Designing a nanobody against a DUF222 domain-containing protein

The target is a DUF222 domain-containing protein from Dyella jiangningensis.

Target sequence: MNETLYPATDALDLARSLLAIATEACDAGTMSEELADSLRLAAEGLAADLAEWRSQQADTLSARANMAINWALIDLDAVAQFSKLMACTHLTDPCAVRLLTIIKHTTDRAAQSLVTSGVRIALVSAVHDGHLAGNMP

Starting nanobody, numbered sequentially along the chain: QVQLVESGGGLVQAGGSLRLSCAASGSTSDILVVGWYRQAPGKERELVAAIIIISGRAYYADSVKGRFTISRDNAKNTVYLQMNSLKPEDTAVYYCAANVVGRTGAYWGQGTQVTVSS

Predicted starting complex, target first:
Amino acid sequence: MNETLYPATDALDLARSLLAIATEACDAGTMSEELADSLRLAAEGLAADLAEWRSQQADTLSARANMAINWALIDLDAVAQFSKLMACTHLTDPCAVRLLTIIKHTTDRAAQSLVTSGVRIALVSAVHDGHLAGNMP
Amino acid sequence: QVQLVESGGGLVQAGGSLRLSCAASGSTSDILVVGWYRQAPGKERELVAAIIIISGRAYYADSVKGRFTISRDNAKNTVYLQMNSLKPEDTAVYYCAANVVGRTGAYWGQGTQVTVSS
């Protein structure tokens, strides 16, 4: 059995990575269909992982933490839907710029909600790695 | 300006494994996301897996989840797709694509053929 264990990814760190991507696209005024597809998949994945993580916490989370996580989940779903719209729709330049701004702000708000939760959310994924390739003899 | 070269494709029997490589050169520090796409004859190109370069977090289409693994070697500027438990339905030309800082679209490799025989 291959027991390559990858480090857990902090949910906030991942949300901030998505924010960095959205920020670069917003600053550039454009997002390719391919990048929009990738951002949609990443937002969907983060939301799913976050929801699963919370379901495993039973009654260990305060009401405030649960509420903040709920808001992050809502915003991540919105990021996925807006990214899908970016990928699937031929928007005029002013509409595309507005949607990019919305994606950036919504991703930022999701990250802030994770900060507000006050908990460290360590997500484990067997398929997550920047460490598997090339450095593993 | 980024150039991508795929390698590692070939013919393999169902249940077998292949590892695809996507070597990046040029302005690689600007790369935000690398994705693997595939296109079977008569079908639309589909995103199979993506990796966010800053975090290293990987994402997968449902059809390959648990069988394929995307990864990155930072020292070699190379992204890999490890494909296990291959099925005839995985037969396609596989492309890597890199999305970079700026307004340009993705940079694409030339593609590598993967053929899975029953």
């Amino acid at each position: 059995m291959n027991e390559t264990l990858y480090p857990a990814t902090d949910a906030l760190d991942l949300a901030r990575s998505l924010l960095a991507i959205a920020t670069e696209a917003c600053d550039a005024g454009t997002m390719s269909e391919e990048l929009a597809d990738s951002l949609r998949l990443a937002a969907e994945g983060l939301a799913a992982d976050l929801a699963e993580w919370r379901s495993q916490q039973a009654d260990t989370l305060s009401a405030r933490a649960n509420m903040a996580i709920n808001w992050a989940l809502i915003d991540l779903d919105a990021v996925a839907q807006f990214s899908k719209l970016m990928a699937c729709t031929h928007l005029t330049d002013p509409c595309a710029v507005r949607l990019l701004t919305i994606i950036k702000h919504t991703t930022d708000r999701a990250a802030q909600s994770l900060v507000t939760s006050g908990v460290r959310i360590a997500l484990v994924s067997a398929v997550h790695d920047g460490h598997l390739a090339g450095n593993m003899p | 300006q980024v150039q991508l070269v795929e390698s590692g494709g070939g013919l393999v029997q169902a249940g077998g494994s292949l590892r695809l490589s996507c070597a990046a050169s040029g302005s690689t520090s600007d790369i935000l996301v690398v994705g693997w796409y595939r296109q079977a004859p008569g079908k639309e190109r589909e995103l199979v897996a993506a990796i966010i370069i800053i975090s290293g977090r990987a994402y997968y289409a449902d059809s390959v989840k648990g069988r394929f693994t995307i990864s990155r070697d930072n020292a070699k500027n190379t992204v890999y797709l490890q494909m296990n438990s291959l099925k005839p339905e995985d037969t396609a030309v596989y492309y890597c694509a890199a999305n970079v800082v700026g307004r340009t679209g993705a940079y694409w490799g030339q593609g590598t053929q993967v053929t899975v025989s029953s």

Every structure and every change in binding described here is computed, not measured.

Round 1. Against the starting design, our first template, the Y59H variant loses on predicted affinity. This CDR2 substitution trades tyrosine for a smaller, more polar ring. Neither nanobody settles into a reliable pose on the target, so we have no contacts to explain the loss.

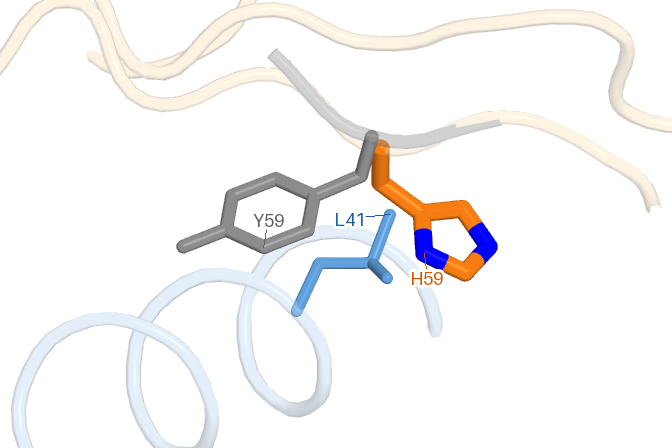
Y59H near target L41, with the old binder laid onto the new pose; in close-ups the old side chain is gray, the new one orange and target residues blue. Dashes in these pictures mark polar contacts in a single prediction; the text goes by what most predictions agree on, which may be fewer bonds.

Round 2. Y59N renders the binder less potent at binding the target, as modelled. Again we cannot place it with confidence. Both replacements for Y59 give up hydrophobic surface, which may be what matters at this position.

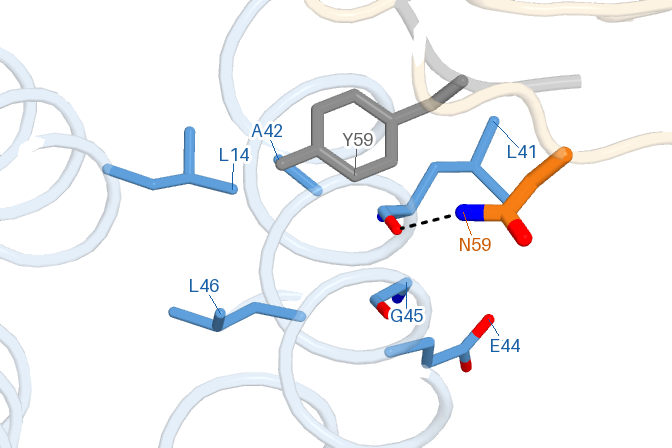
Y59N, shown with target residues including L14, L41, A42 and L46.

Round 3. Looking at L32N+A50Y+I52K, the predicted binding verdict is unfavorable. CDR1 trades a leucine for a polar amide, while CDR2 gains a bulky ring and a positive charge. The pose remains uncertain, and we cannot separate the three effects.

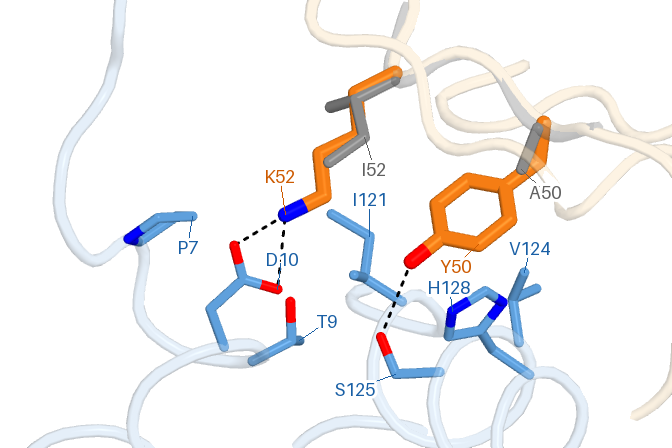
I52K and A50Y near target T9, D10, V124 and S125, with the old binder laid onto the new pose.

Round 4. Should the binder carry I52G+R57I+Y59T, its affinity for the target is expected to fall. Together these CDR2 substitutions remove a branched side chain, a charge and an aromatic ring. No dependable pose emerges to tell us which matters.

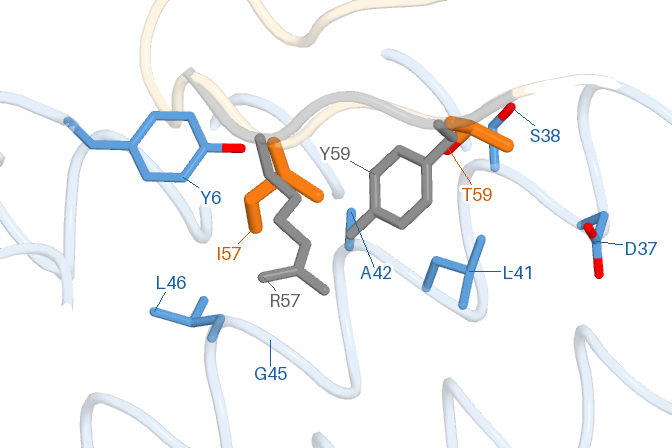
R57I and Y59T near target S38, L41, A42 and L46, with the old binder laid onto the new pose.

Round 5. Against the template, the G102L variant loses on computed affinity. Leucine adds bulk to CDR3 and narrows the backbone conformations that glycine allows. Either could be costly, but without a trustworthy pose that is conjecture.

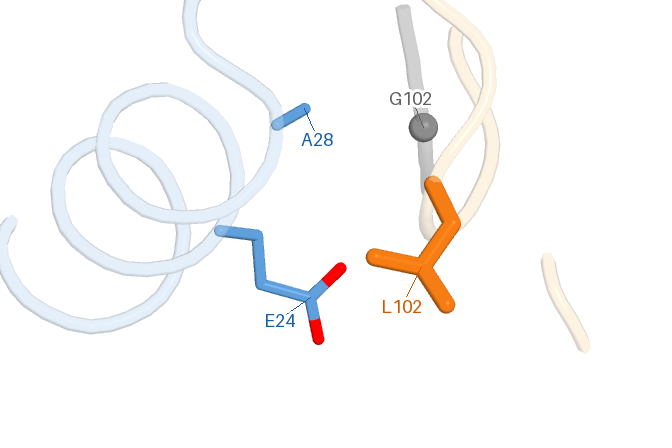
G102L, shown with target E24 and A28.

Round 6. A50H+G56Q+R103W is predicted to make the binder less potent at binding the target. Two small CDR2 residues grow, and a CDR3 arginine becomes a large aromatic. The binder still has no clear placement, so the cause is unknown.

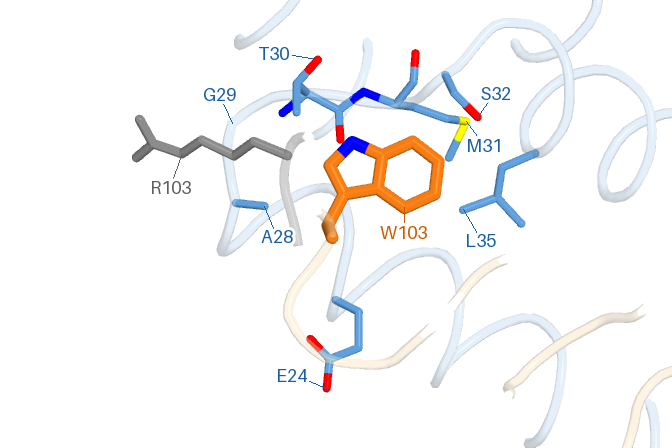
R103W, shown with target residues including E24, T30, M31 and L35.

Round 7. For A58I+Y59F+N99M, the modelled verdict is unfavorable. All three substitutions raise hydrophobicity, two in CDR2 and one in CDR3, yet the pose stays unresolved. A greasier surface alone does not seem to be enough.

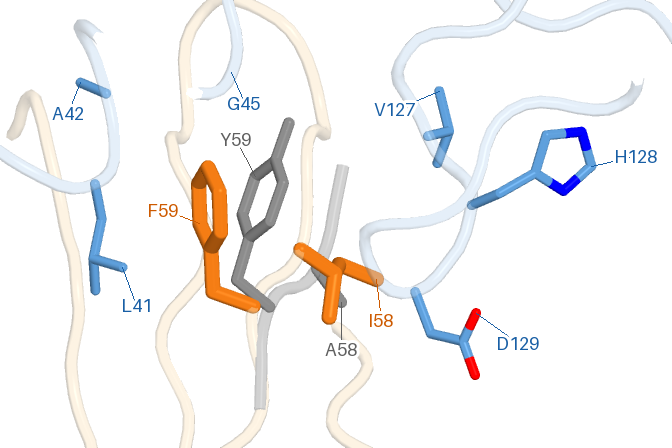
Y59F and A58I near target L41, A42, V127 and H128, with the old binder laid onto the new pose.

Round 8. Should the binder carry S55R, its predicted affinity will drop. A long, positively charged side chain replaces a small hydroxyl in CDR2, and we have no reliable contacts to interpret. The starting design remains our template.

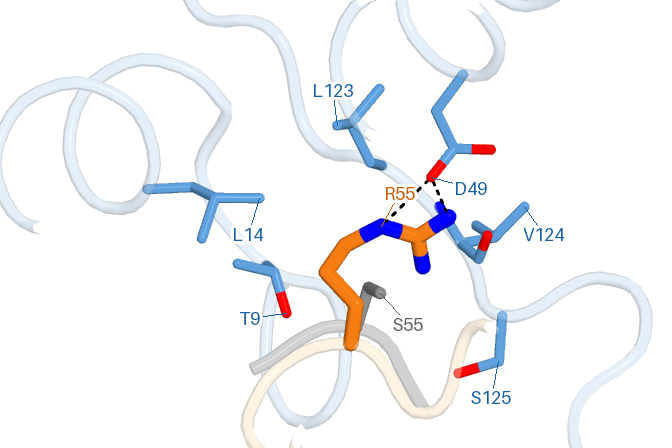
S55R near target T9, L14, D49 and V124, with the old binder laid onto the new pose.

Round 9. Against the template, the R57F variant wins on predicted affinity by a wide margin. Now we have a credible pose, with F57 in CDR2 resting against the target's loop residue T9 and helical residues L14 and S17. Arginine is flexible and costly to bury, whereas a rigid, nonpolar ring can cover a leucine and the methyl group of a threonine. We can infer that the ring gives the binder an anchor. This variant becomes the template.

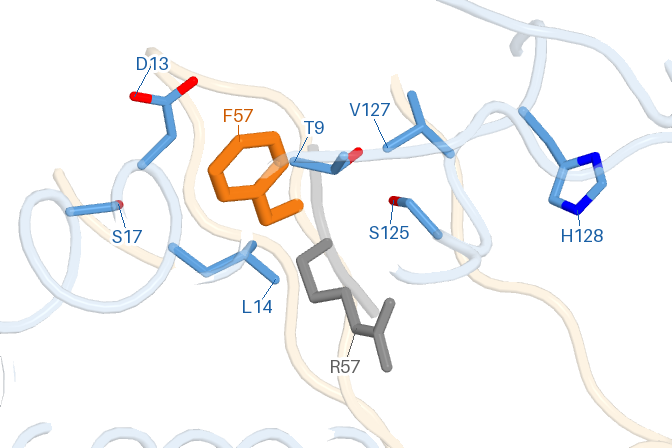
R57F, shown with target residues including T9, D13, L14 and S17.

Round 10. G105K renders the binder far less potent in the prediction. In the template, G105 of CDR3 just grazes target S32 and E34, and with lysine there the pose is no longer reliable. We might have expected lysine to pair with the glutamate, but perhaps there is no room for so long a side chain.

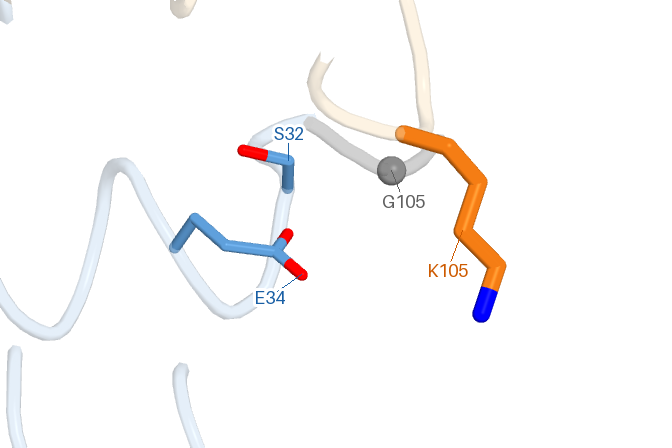
G105K, shown with target S32 and E34.

Round 11. Looking at G105S, the computed verdict is favorable. Serine makes the same light contact with target S32 and E34 as glycine, and the pose shifts, so no new contact at this position explains the gain. Taken with the lysine result, it suggests a spot that accepts a small polar group but not a long, charged one. G105S joins R57F in the template.

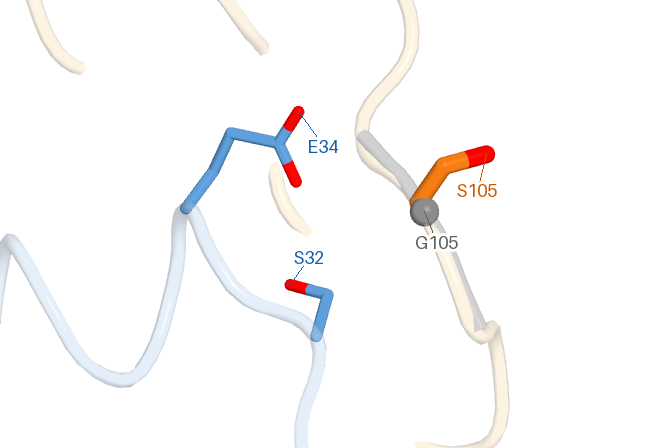
G105S, shown with target S32 and E34.

Round 12. Should the binder carry I52S+F57Q+Y59T, its modelled affinity will fall sharply. In the template, the binder's I52 lies against target I21, its F57 covers T9, D13, L14 and S17, and its Y59 sits on L14, L41 and A42. The variant makes all three CDR2 positions smaller and more polar, and loses its defined pose. Stripping away so much hydrophobic packing is the likely cause, though we cannot divide the blame.

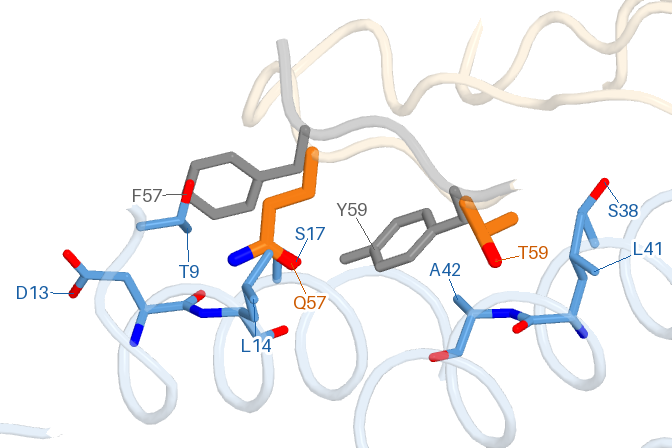
F57Q and Y59T near target T9, L14, L41 and A42, with the variant laid onto the earlier design's pose.

Round 13. Against the template, the F57Y variant roughly ties on predicted affinity. Tyrosine meets the same target residues as phenylalanine, T9, D13, L14 and S17, and the binder's Y60 picks up a contact with target A126. The ring appears to do the work, with the hydroxyl tolerated but bringing no clear benefit. We keep F57.

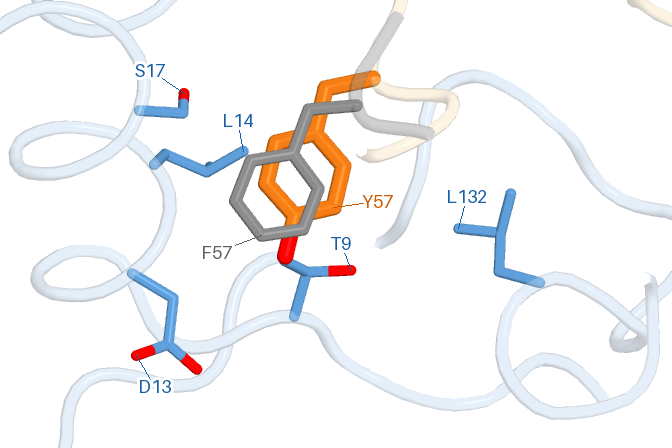
F57Y, shown with target T9, D13, L14, S17 and L132.

Round 14. A106L is expected to leave the binder much less potent at binding the target. In the template, A106 of CDR3 nestles against target E34 and hydrogen-bonds to it through the backbone. With leucine, we can no longer place the binder reliably. A backbone bond needs a close approach, and the larger side chain probably prevents it.

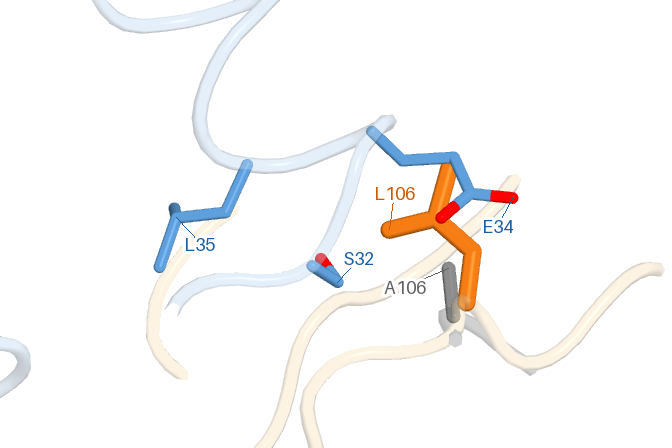
A106L near target S32, E34 and L35, with the variant laid onto the earlier design's pose.

Round 15. For I52V+S55F+R103H, the predicted verdict is strongly unfavorable. In the template, the binder's I52 contacts target I21, its S55 brushes S17, and its R103 skims T30, M31 and S32. The variant has no convincing pose. The shorter valine may lose packing, the phenylalanine may crowd the helix, or the histidine may disturb CDR3, and this round cannot distinguish them.

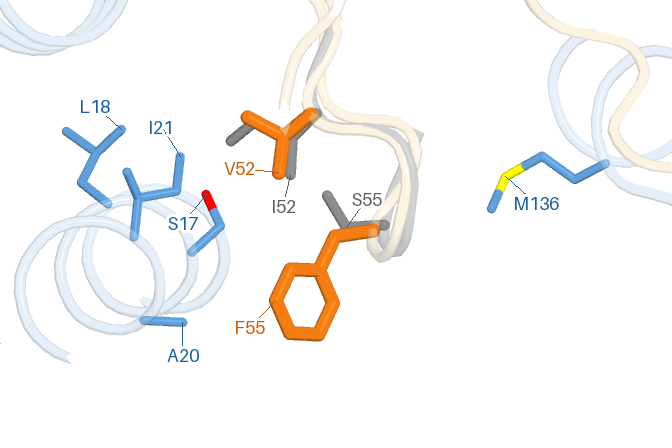
S55F and I52V near target S17, L18, A20 and I21, with the variant laid onto the earlier design's pose.

Round 16. Should the binder carry T104D, its affinity for the target is predicted to rise. Like threonine, the aspartate in CDR3 makes only glancing contact with target T30, S32 and E33, and the pose shifts. The contacts do not explain the gain, especially as a negative charge now sits near a glutamate. An effect on the shape of the loop is one possibility. T104D enters the template.

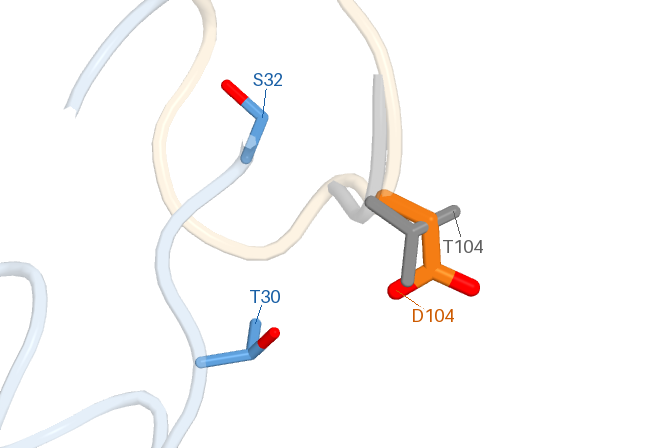
T104D, shown with target T30 and S32.

Round 17. Against the template, the V33I+I52P+S55T variant wins on modelled affinity. The pose shifts, and binder position 33 in CDR1 leaves target I21 and L35 to rest on S38. In CDR2, P52 only brushes target S17, where isoleucine packed against both S17 and I21, while T55 trades serine's faint contact with S17 for packing on L14. The binder's F57 also leaves S17, and gains the target's loop residues L123, V124 and S125. Proline may stiffen CDR2 and threonine's methyl group may suit the leucine, but no substitution here is tested alone. We carry all three forward.

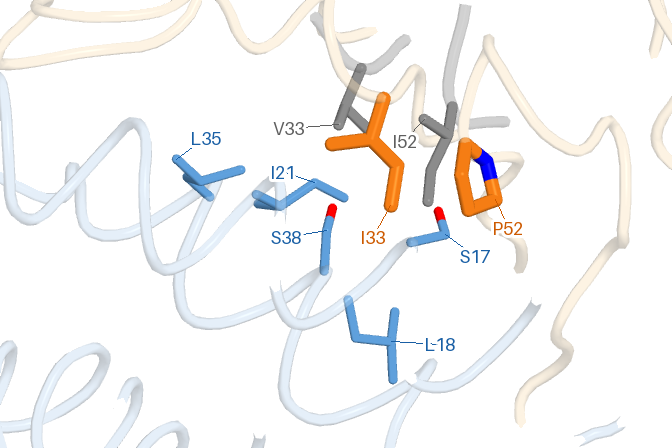
V33I and I52P, shown with target S17, L18, I21, L35 and S38.

The best design overall is V33I+I52P+S55T+R57F+T104D+G105S. It has a confidently modelled interface and is predicted to bind far better than the starting nanobody.

Final sequence: QVQLVESGGGLVQAGGSLRLSCAASGSTSDILIVGWYRQAPGKERELVAAIPIITGFAYYADSVKGRFTISRDNAKNTVYLQMNSLKPEDTAVYYCAANVVGRDSAYWGQGTQVTVSS

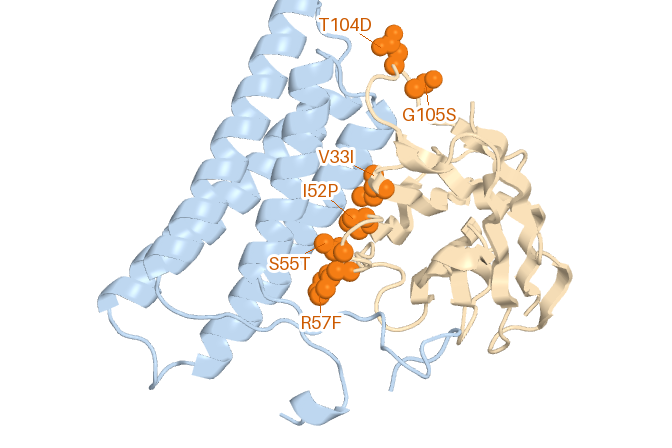
The whole final complex, with the target in pale blue, the binder in pale orange and side chains that differ from the start as orange spheres.

So what does this target want? The predictions favor, above all, an aromatic ring at binder position 57, where phenylalanine and tyrosine fare about equally. In the final model, F57 lies between target T9, L14 and the L123 to S125 loop. Beside it, the binder's T55 rests on L14, the backbone of its A58 hydrogen-bonds to S125, and its Y59 covers L41, A42, G45 and L46. Tyrosine is worth keeping at 59, although the single substitutions there date from before we have a reliable pose. I33, P52 and T55 are supported only as a set.

Around target E34 to S38, the predictions favor hydrogen bonds and a close fit. The binder's A106 backbone and framework W108 both bond to E34, its framework Y37 bonds to D37, and its N99 bonds to S38 and the backbone of L35. Further packing comes from the binder's I33 on S38, L47 on D37, S38 and L41, and V101 on E24. The framework residues and V101 are never varied, so their importance rests on the model alone.

In CDR3, the predictions favor small residues at 105 and 106, namely serine and alanine, with aspartate at 104. They argue against lysine at 105, leucine at 106, arginine at 55 or 57, and exchanging the hydrophobic face of CDR2 for smaller polar side chains.